# Mutant by mutant: a minibinder against sarcosine oxidase subunit gamma

Our target was sarcosine oxidase subunit gamma from Hyphomicrobiales, possibly only one domain of it. The binder was a helical minibinder of 79 residues.

Target sequence: MRDLTSSWPAVPDWSHVILDRPDISARSLPLGSQHLVSGDLDTFAAKAGLADTGVGAFAETKGERYALRVARDRMLVVNAPADGGWHPDGYAVTDVSALYHVFEIEGPGLDALIGEATAMDPAIGSPSAAILFAGQQAIACHHEGRLRLHVERGFAPYIWQWLESRD

Starting binder sequence: GRVTKKEAKDLAREARRQAKRIAKEFGVDDDEAEEIAEQLEEHFLATLEDELEAGGFSEESARRLMAAVLRFLRKILRQ

Structure prediction before any mutation:
Amino acid sequence: MRDLTSSWPAVPDWSHVILDRPDISARSLPLGSQHLVSGDLDTFAAKAGLADTGVGAFAETKGERYALRVARDRMLVVNAPADGGWHPDGYAVTDVSALYHVFEIEGPGLDALIGEATAMDPAIGSPSAAILFAGQQAIACHHEGRLRLHVERGFAPYIWQWLESRD
Amino acid sequence: GRVTKKEAKDLAREARRQAKRIAKEFGVDDDEAEEIAEQLEEHFLATLEDELEAGGFSEESARRLMAAVLRFLRKILRQ
Repeated sequence: MRDLTSSWPAVPDWSHVILDRPDISARSLPLGSQHLVSGDLDTFAAKAGLADTGVGAFAETKGERYALRVARDRMLVVNAPADGGWHPDGYAVTDVSALYHVFEIEGPGLDALIGEATAMDPAIGSPSAAILFAGQQAIACHHEGRLRLHVERGFAPYIWQWLESRD
Repeated sequence: GRVTKKEAKDLAREARRQAKRIAKEFGVDDDEAEEIAEQLEEHFLATLEDELEAGGFSEESARRLMAAVLRFLRKILRQ
């Protein structure tokens, strides 16, 4: 009888998870807040003081507050406070701070790692920051030169295992 | 909408059925396939219940997670 218990990815203590290799460094990154915003993104951005309505896949972001476009009328907003629910101004806000785990990855081997993880050409990118990374859905940007992957928390152990196990 | 506790259990049961079919595709006998399916069901349900405590997630996300867990099963069965 096969026992697969040890084969499933464990949920680690993310506060102490670090990968440090000559080619890449990777860690879990605690962020203040994350919200999904749907509907009239321009109106939300203006009220929140955001410079734009979200960048696409592998695009550069900077600063504490930023947005990642995931659909024509939907974006993930990082560190901009927002009240949840439907707003009469034409948008809806969902607090996903506990639902999205964030990895930050950097190093001289980052381009090679991205090429192994996705078929998307990062130099071209995509209007949507939502991509398939190591077979899992993720929302990807380069924050001040480092790759950030926003991953629904149930997928985080599978992404991390892929990072640990790659050659 | 967000997945309820009942929906999570229903999804886990569906994942169990698919896991058994996958195991049998890899030549695993019926008794062992059932045990593998039970282990996957327990793992997937525990993951969904953790997500419910963290604020829940959509049925679409839960089904994507089911697909990921089943893909992982295929990976370990090939080894």

No binding was measured: every structure and every effect described here is the output of a structure prediction model.

The site combined the target's N-terminal stretch, from Met1 to Trp14, with a strand edge around Gln136 and Glu152 and a helix running from Arg153 to Gln161. It offered greasy surface at Trp8, Phe155 and Tyr158, and charge at Asp3, Glu152 and Arg153. The starting binder had no pose the model was sure of, so its contacts could not be listed. It served as the first current lead, and each mutant was built on whichever lead stood at the time.

## Mutant 1: E7Q, E35H, L40A, D50E

These replacements touched helix 1 (Glu7) and helix 2 (Glu35, Leu40, Asp50) of the binder. What the old residues contacted was unknown, for want of a reliable pose.

The model suggested that the four together left affinity for the target about where it was, so the current lead stayed. The mutant had no reliable pose either, and any separate effects could have cancelled out.

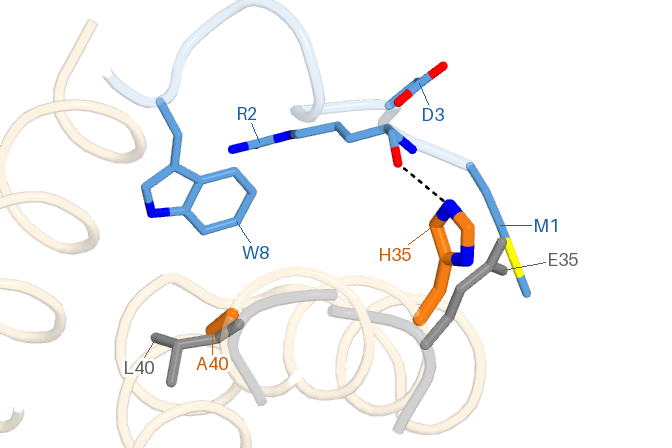
Close-up of E35H and L40A, with the old side chains in gray, the new ones in orange and target residues Met1, Arg2, Asp3 and Trp8 in blue. Each close-up shows one of several predicted models, with close polar atoms joined by dashes; the text goes by what most predictions agree on, which may be fewer bonds.

## Mutant 2: E32D, F57M, S61A, A68K

Here Glu32 in helix 2, Phe57 in the following loop, and Ser61 and Ala68 in helix 3 were replaced. Their old contacts were again unresolved.

For this set, the predicted outcome was a loss of affinity, and the current lead stayed. With no dependable contacts before or after, the loss could not be pinned on any one replacement.

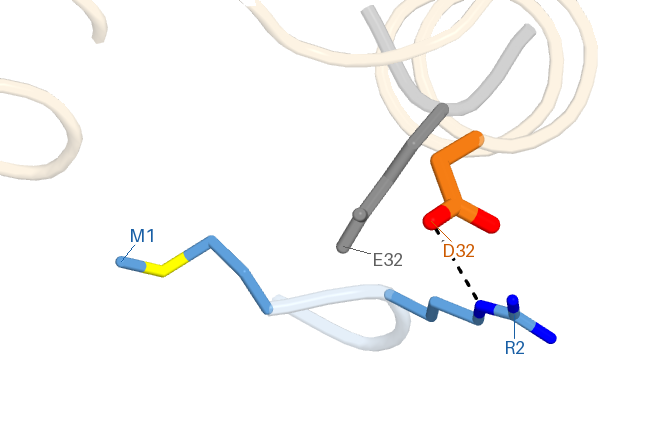
Close-up of E32D, with target residues Met1 and Arg2.

## Mutant 3: H43V

This mutant carried a single replacement in the middle of helix 2. Histidine is polar and aromatic; valine is smaller and purely greasy. The partners of His43 were not yet known.

Introduced into this binder, H43V was predicted to be a setback for binding, and the current lead stayed. The new contacts were unresolved too, but valine's side chain cannot hydrogen-bond, which may be part of the reason.

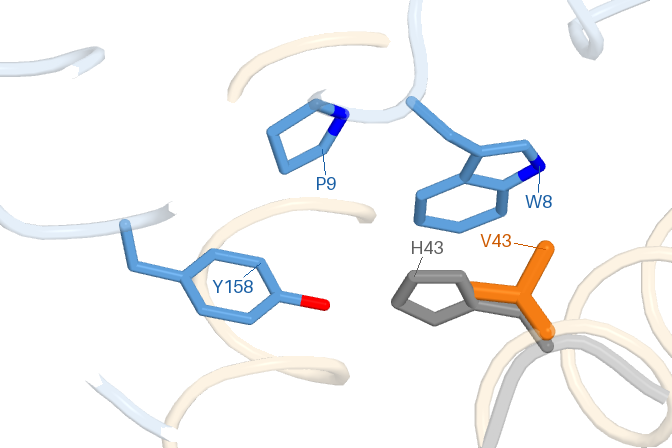
Close-up of H43V, with target residues Trp8, Pro9 and Tyr158.

## Mutant 4: R64D, L65S

Two neighbors in helix 3 were replaced: a positive charge became a negative one, and a greasy side chain became a small polar one. The old contacts could not be read.

R64D and L65S, applied to this binder, yielded a looser predicted binder than the current lead, which stayed. No trustworthy contacts emerged. Either the reversed charge or the lost greasy surface might have been to blame, and the pair could not be separated.

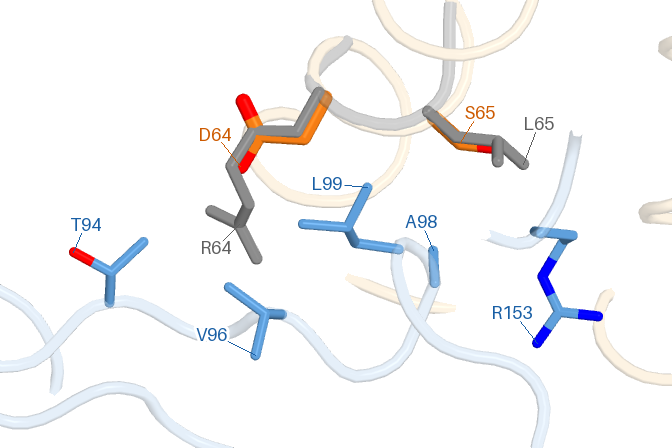
Close-up of R64D and L65S, the old binder laid onto the new pose, with target residues Thr94, Val96, Ala98, Leu99 and Arg153.

## Mutant 5: E51T

Late in helix 2, the long, charged Glu51 gave way to the short, uncharged Thr51. The contacts of Glu51 were unknown.

The E51T mutant, modelled in complex with the target, was seemingly a stronger binder, and it became the current lead. Its interface could now be read: Thr51 lightly brushed the target's Leu99, Arg153 and Gly154. Such thin contacts did not explain the gain.

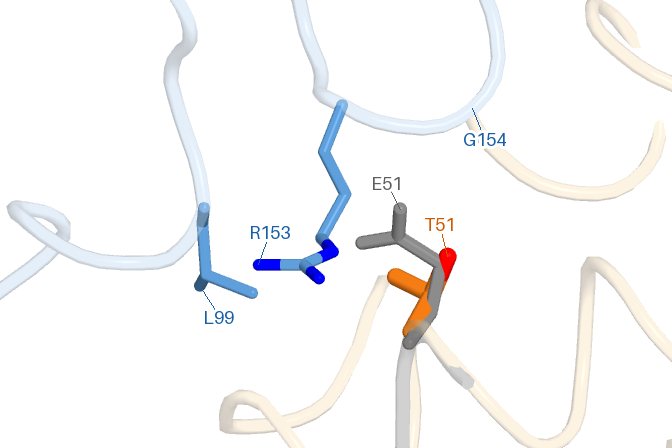
Close-up of E51T, with target residues Leu99, Arg153 and Gly154.

## Mutant 6: A54L

Ala54, near the end of helix 2, lay against the target's Ala98 and Arg153. The replacement was a larger greasy side chain.

The model suggested that A54L left affinity for the target lower than before, so the current lead stayed. Leu54 kept both neighbors and added the target's Leu99. Elsewhere, though, the binder's Arg64 lost its salt bridge with the target's Glu152, and Ile76 lost its packing on the target's Leu4. The extra bulk may have cost more than it brought.

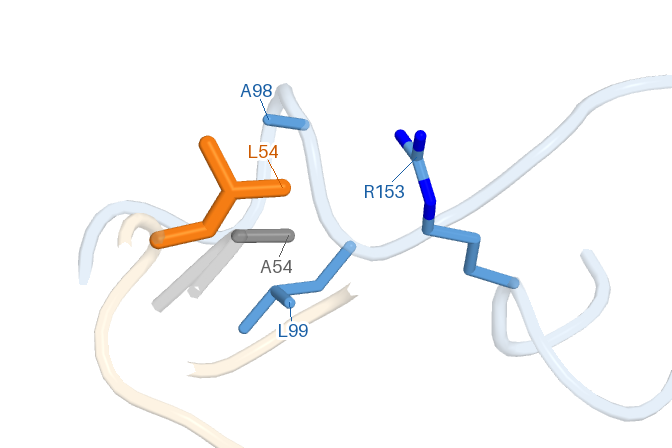
Close-up of A54L, with target residues Ala98, Leu99 and Arg153.

## Mutant 7: Q39H, R71L, F72L, L73M

Gln39 in helix 2 hydrogen-bonded to the backbone of the target's Arg2 and Leu4 and packed on Asp3. In helix 3, Arg71 hydrogen-bonded to the backbone of Gly135, Phe72 covered Ser7, Trp8, Pro9, Tyr158 and Gln161, and Leu73 lightly touched Leu4 and Trp8.

For this set, the predicted outcome was a loss of affinity; the current lead stayed. His39 met only the target's Thr5, Leu71 had no steady partner, Leu72 kept just Trp8 and Tyr158, and Met73 packed on Trp8. Lost hydrogen bonds and lost aromatic surface both fit the drop, but the mutant did not separate them.

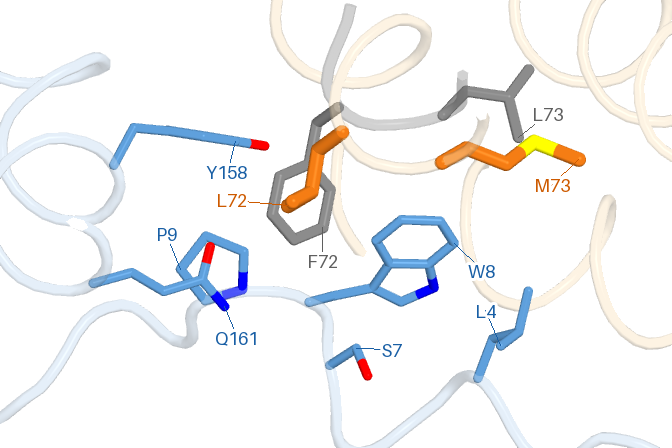
Close-up of F72L and L73M, with target residues Leu4, Ser7, Trp8, Pro9, Tyr158 and Gln161.

## Mutant 8: A68L

Ala68, in helix 3, reached only the target's Phe155. Leucine offered more greasy surface at the same spot.

Introduced into this binder, A68L was predicted to be an improvement for binding, and it became the current lead. Leu68 packed on the target's Gln136, Phe155 and Tyr158. The likely reason is the larger greasy contact with those aromatic rings.

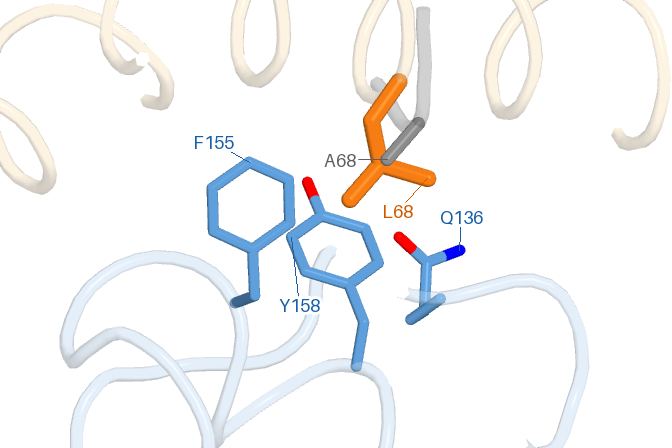
Close-up of A68L, with target residues Gln136, Phe155 and Tyr158.

## Mutant 9: V69R

Val69, next along helix 3, packed on the target's Trp8. Arginine is longer and charged.

V69R, applied to this binder, yielded a looser predicted binder than the current lead, which stayed. Arg69 kept Trp8 and gained a hydrogen bond to the target's Tyr158. Meanwhile, the binder's His43 lost its own bond to Tyr158, and Gln39 lost its bond to the backbone of Leu4. The long side chain probably disturbed its neighbors.

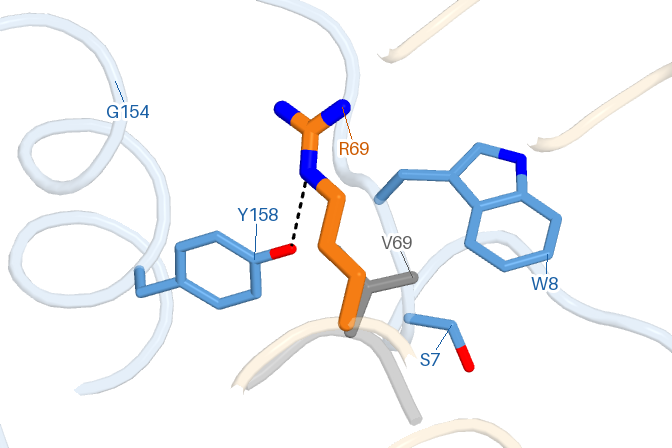
Close-up of V69R, with target residues Ser7, Trp8, Gly154 and Tyr158.

## Mutant 10: D50H

Asp50, in helix 2, formed a salt bridge with the target's Arg153. Histidine is usually neutral or, at times, positive.

The D50H mutant, modelled in complex with the target, was seemingly a weaker binder, so the current lead stayed. His50 packed on the target's Val11 and Arg153 and hydrogen-bonded to Arg153. That bond probably did not make up for the lost pairing of opposite charges.

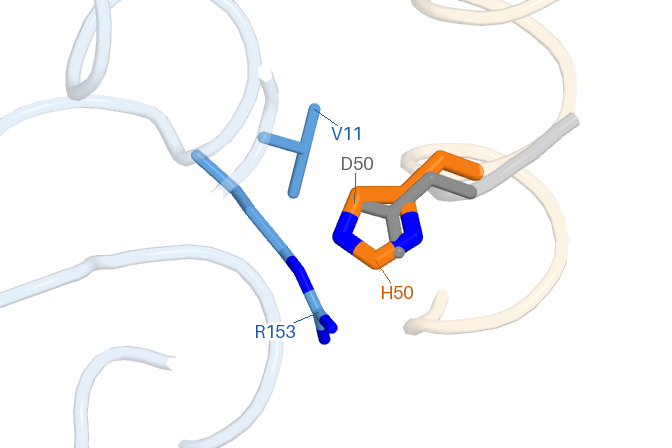
Close-up of D50H, with target residues Val11 and Arg153.

## Mutant 11: R2K, I36V, A54R, L73I

The binder's Arg2, in its N-terminal loop, grazed the target's Leu99. Ile36 packed on Leu4, Ala54 on Arg153 and Leu73 on Trp8.

The model suggested that this set left affinity for the target much lower than before; the current lead stayed. Val36 and Ile73 kept their partners, while Lys2 had none. Arg54 packed on Ala98 and Arg153 but put one positive charge near another. That repulsion is a plausible cause, though not an isolated one.

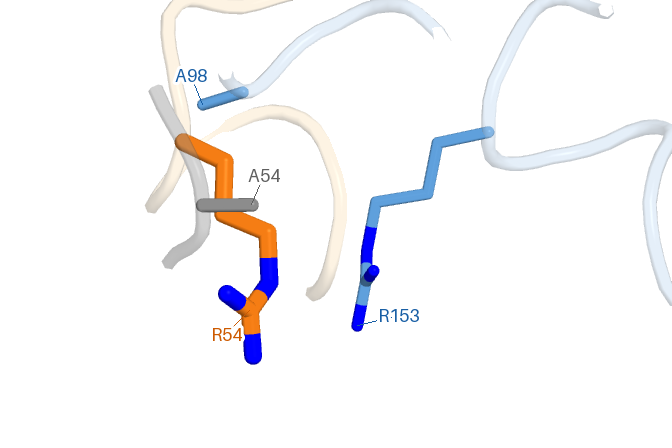
Close-up of A54R, with target residues Ala98 and Arg153.

## Mutant 12: T47I

Thr47, in helix 2, packed on the target's Gly154. Isoleucine is larger and fully greasy.

For T47I, the predicted outcome was a gain of affinity, and it became the current lead. Ile47 kept Gly154 and added the target's Val11 and Pro157. Greasy surface meeting greasy surface probably helped.

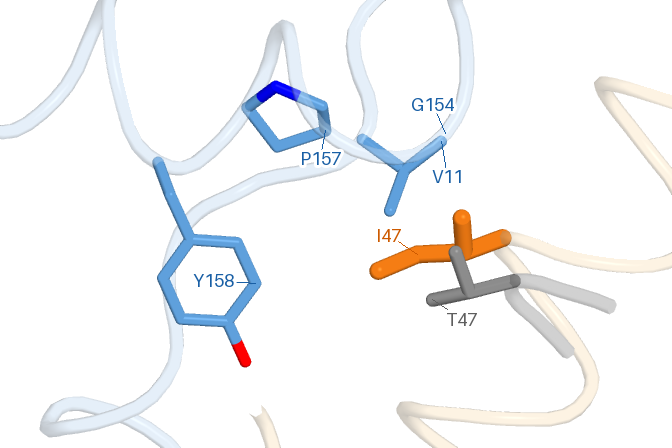
Close-up of T47I, with target residues Val11, Gly154, Pro157 and Tyr158.

## Mutant 13: L40W, D50N, G55A, S61Y

In helix 2, Leu40 packed on the target's Trp8, and Asp50 packed on Val11 and held its salt bridge with Arg153. Gly55, in the loop, grazed Ala98 and Leu99. Ser61, in helix 3, hydrogen-bonded to Glu152.

Introduced into this binder, the set was predicted to be a severe setback for binding, and the current lead stayed. Trp40 still packed on Trp8, and Ala55 sat more firmly on its partners. Asn50 kept only a hydrogen bond to Arg153, and Tyr61 packed on Glu152 and Phe155 while bonding to the backbone of Gly154. The lost salt bridge may have contributed, but four changes came together.

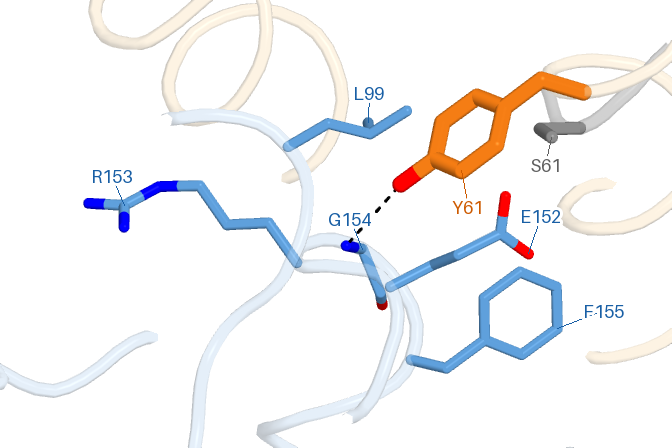
Close-up of S61Y, with target residues Leu99, Glu152, Arg153, Gly154 and Phe155.

## Mutant 14: E35H, I36L, Q39E, I76L

Glu35 packed on the target's Met1, Ile36 on Leu4, and Ile76, in helix 3, on Leu4, Ser7 and Trp8. Gln39 packed on Leu4 and hydrogen-bonded to its backbone.

This set, applied to the binder, yielded a tighter predicted binder of the target, and it became the current lead. Leu36 and Leu76 kept the same partners. His35 added a hydrogen bond to the backbone of Arg2. Glu39 kept its bond to Leu4 and added one to Thr5, despite sitting near the like-charged Asp3. The added hydrogen bonds may have outweighed that repulsion.

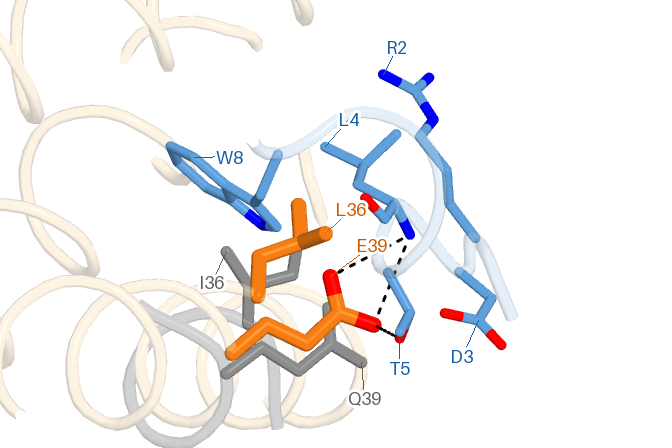
Close-up of Q39E and I36L, with target residues Arg2, Asp3, Leu4, Thr5 and Trp8.

## Mutant 15: V28Y, F57M

Both residues lay in binder loops, and neither Val28 nor Phe57 had a steady partner on the target.

The double mutant, modelled in complex with the target, was seemingly a stronger binder, and it became the current lead. Tyr28 packed on and hydrogen-bonded to the target's Arg2, while Met57 only grazed Gly154. The binder's Glu32 lost its salt bridge with that same Arg2. Tyrosine's ring and hydroxyl, which valine lacks, probably helped, though the two replacements were not tested apart.

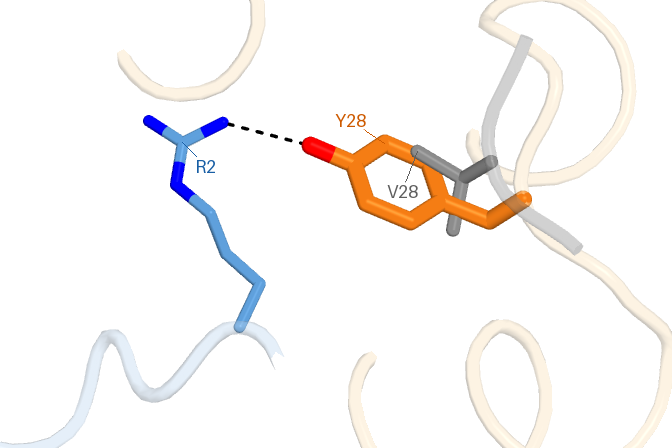
Close-up of V28Y, with target residue Arg2.

## Mutant 16: E39Y

Glu39 packed on the target's Leu4 and hydrogen-bonded to its backbone, with Asp3 close by. Tyrosine removed the charge and added a bulky ring.

The model suggested that E39Y left affinity for the target much lower than before, so the current lead stayed. Tyr39 packed on Thr5 and Trp8 and bonded to the backbone of Thr5, but the bond to Leu4 was gone. The binder's Tyr28 also lost Arg2, and Ile47 lost Pro157. The bulky ring probably upset this crowded patch.

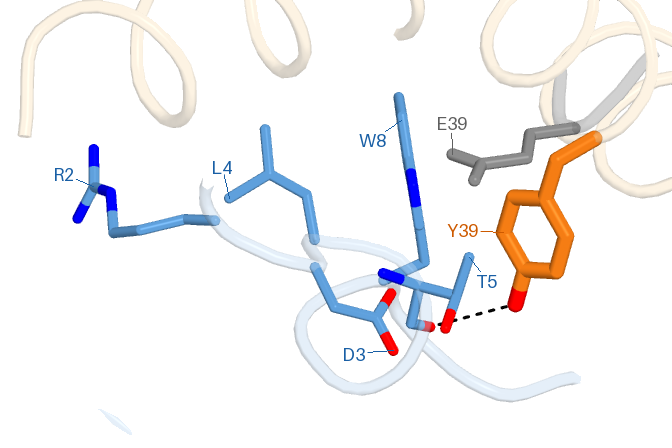
Close-up of E39Y, with target residues Arg2, Asp3, Leu4, Thr5 and Trp8.

## What this target wanted from a binder

The best design overall was the V28Y, F57M mutant, which also carried E51T, A68L, T47I, E35H, I36L, Q39E and I76L. It was predicted to bind far better than the starting binder, with a confident interface.

Final binder sequence: GRVTKKEAKDLAREARRQAKRIAKEFGYDDDEAEHLAEELEEHFLAILEDTLEAGGMSEESARRLMALVLRFLRKLLRQ

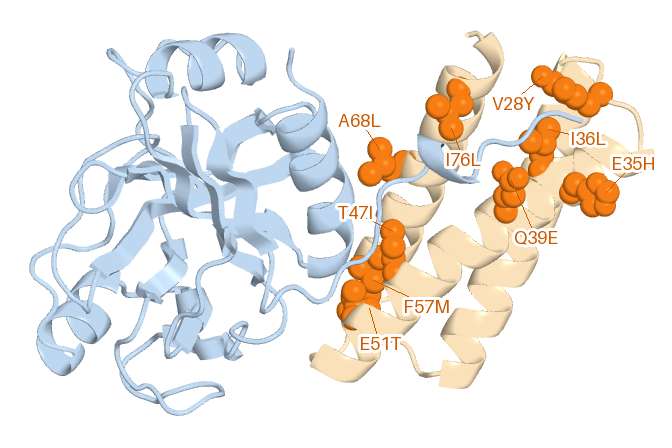
The whole final complex, with the target in pale blue, the binder in pale orange and the side chains that differ from the start as orange spheres.

The predictions favored greasy side chains facing the target's Trp8, Phe155 and Tyr158. Leucine at 68 and isoleucine at 47 each helped alone, and valine at 69 was preferred to arginine. Phenylalanine at 72 covered Trp8, Pro9 and Tyr158, though its loss was tested only alongside other changes.

Polar positions needed closer matching. Asp50 paired with the target's Arg153, and histidine there was worse on its own. His43 bonded to Tyr158 and to the backbone of Pro9, and valine was a poor substitute. At 39, glutamine and glutamate both reached the backbone of Leu4; histidine and tyrosine lost that bond in weaker mutants, though only tyrosine was tested alone. Tyrosine at 28 looked useful against Arg2, with the doubt that F57M came with it.

The predictions advised against bulk at 54, where alanine beat leucine, and probably against positive charge there, so close to Arg153. Position 40 remained open, since its replacements were only ever tried in company.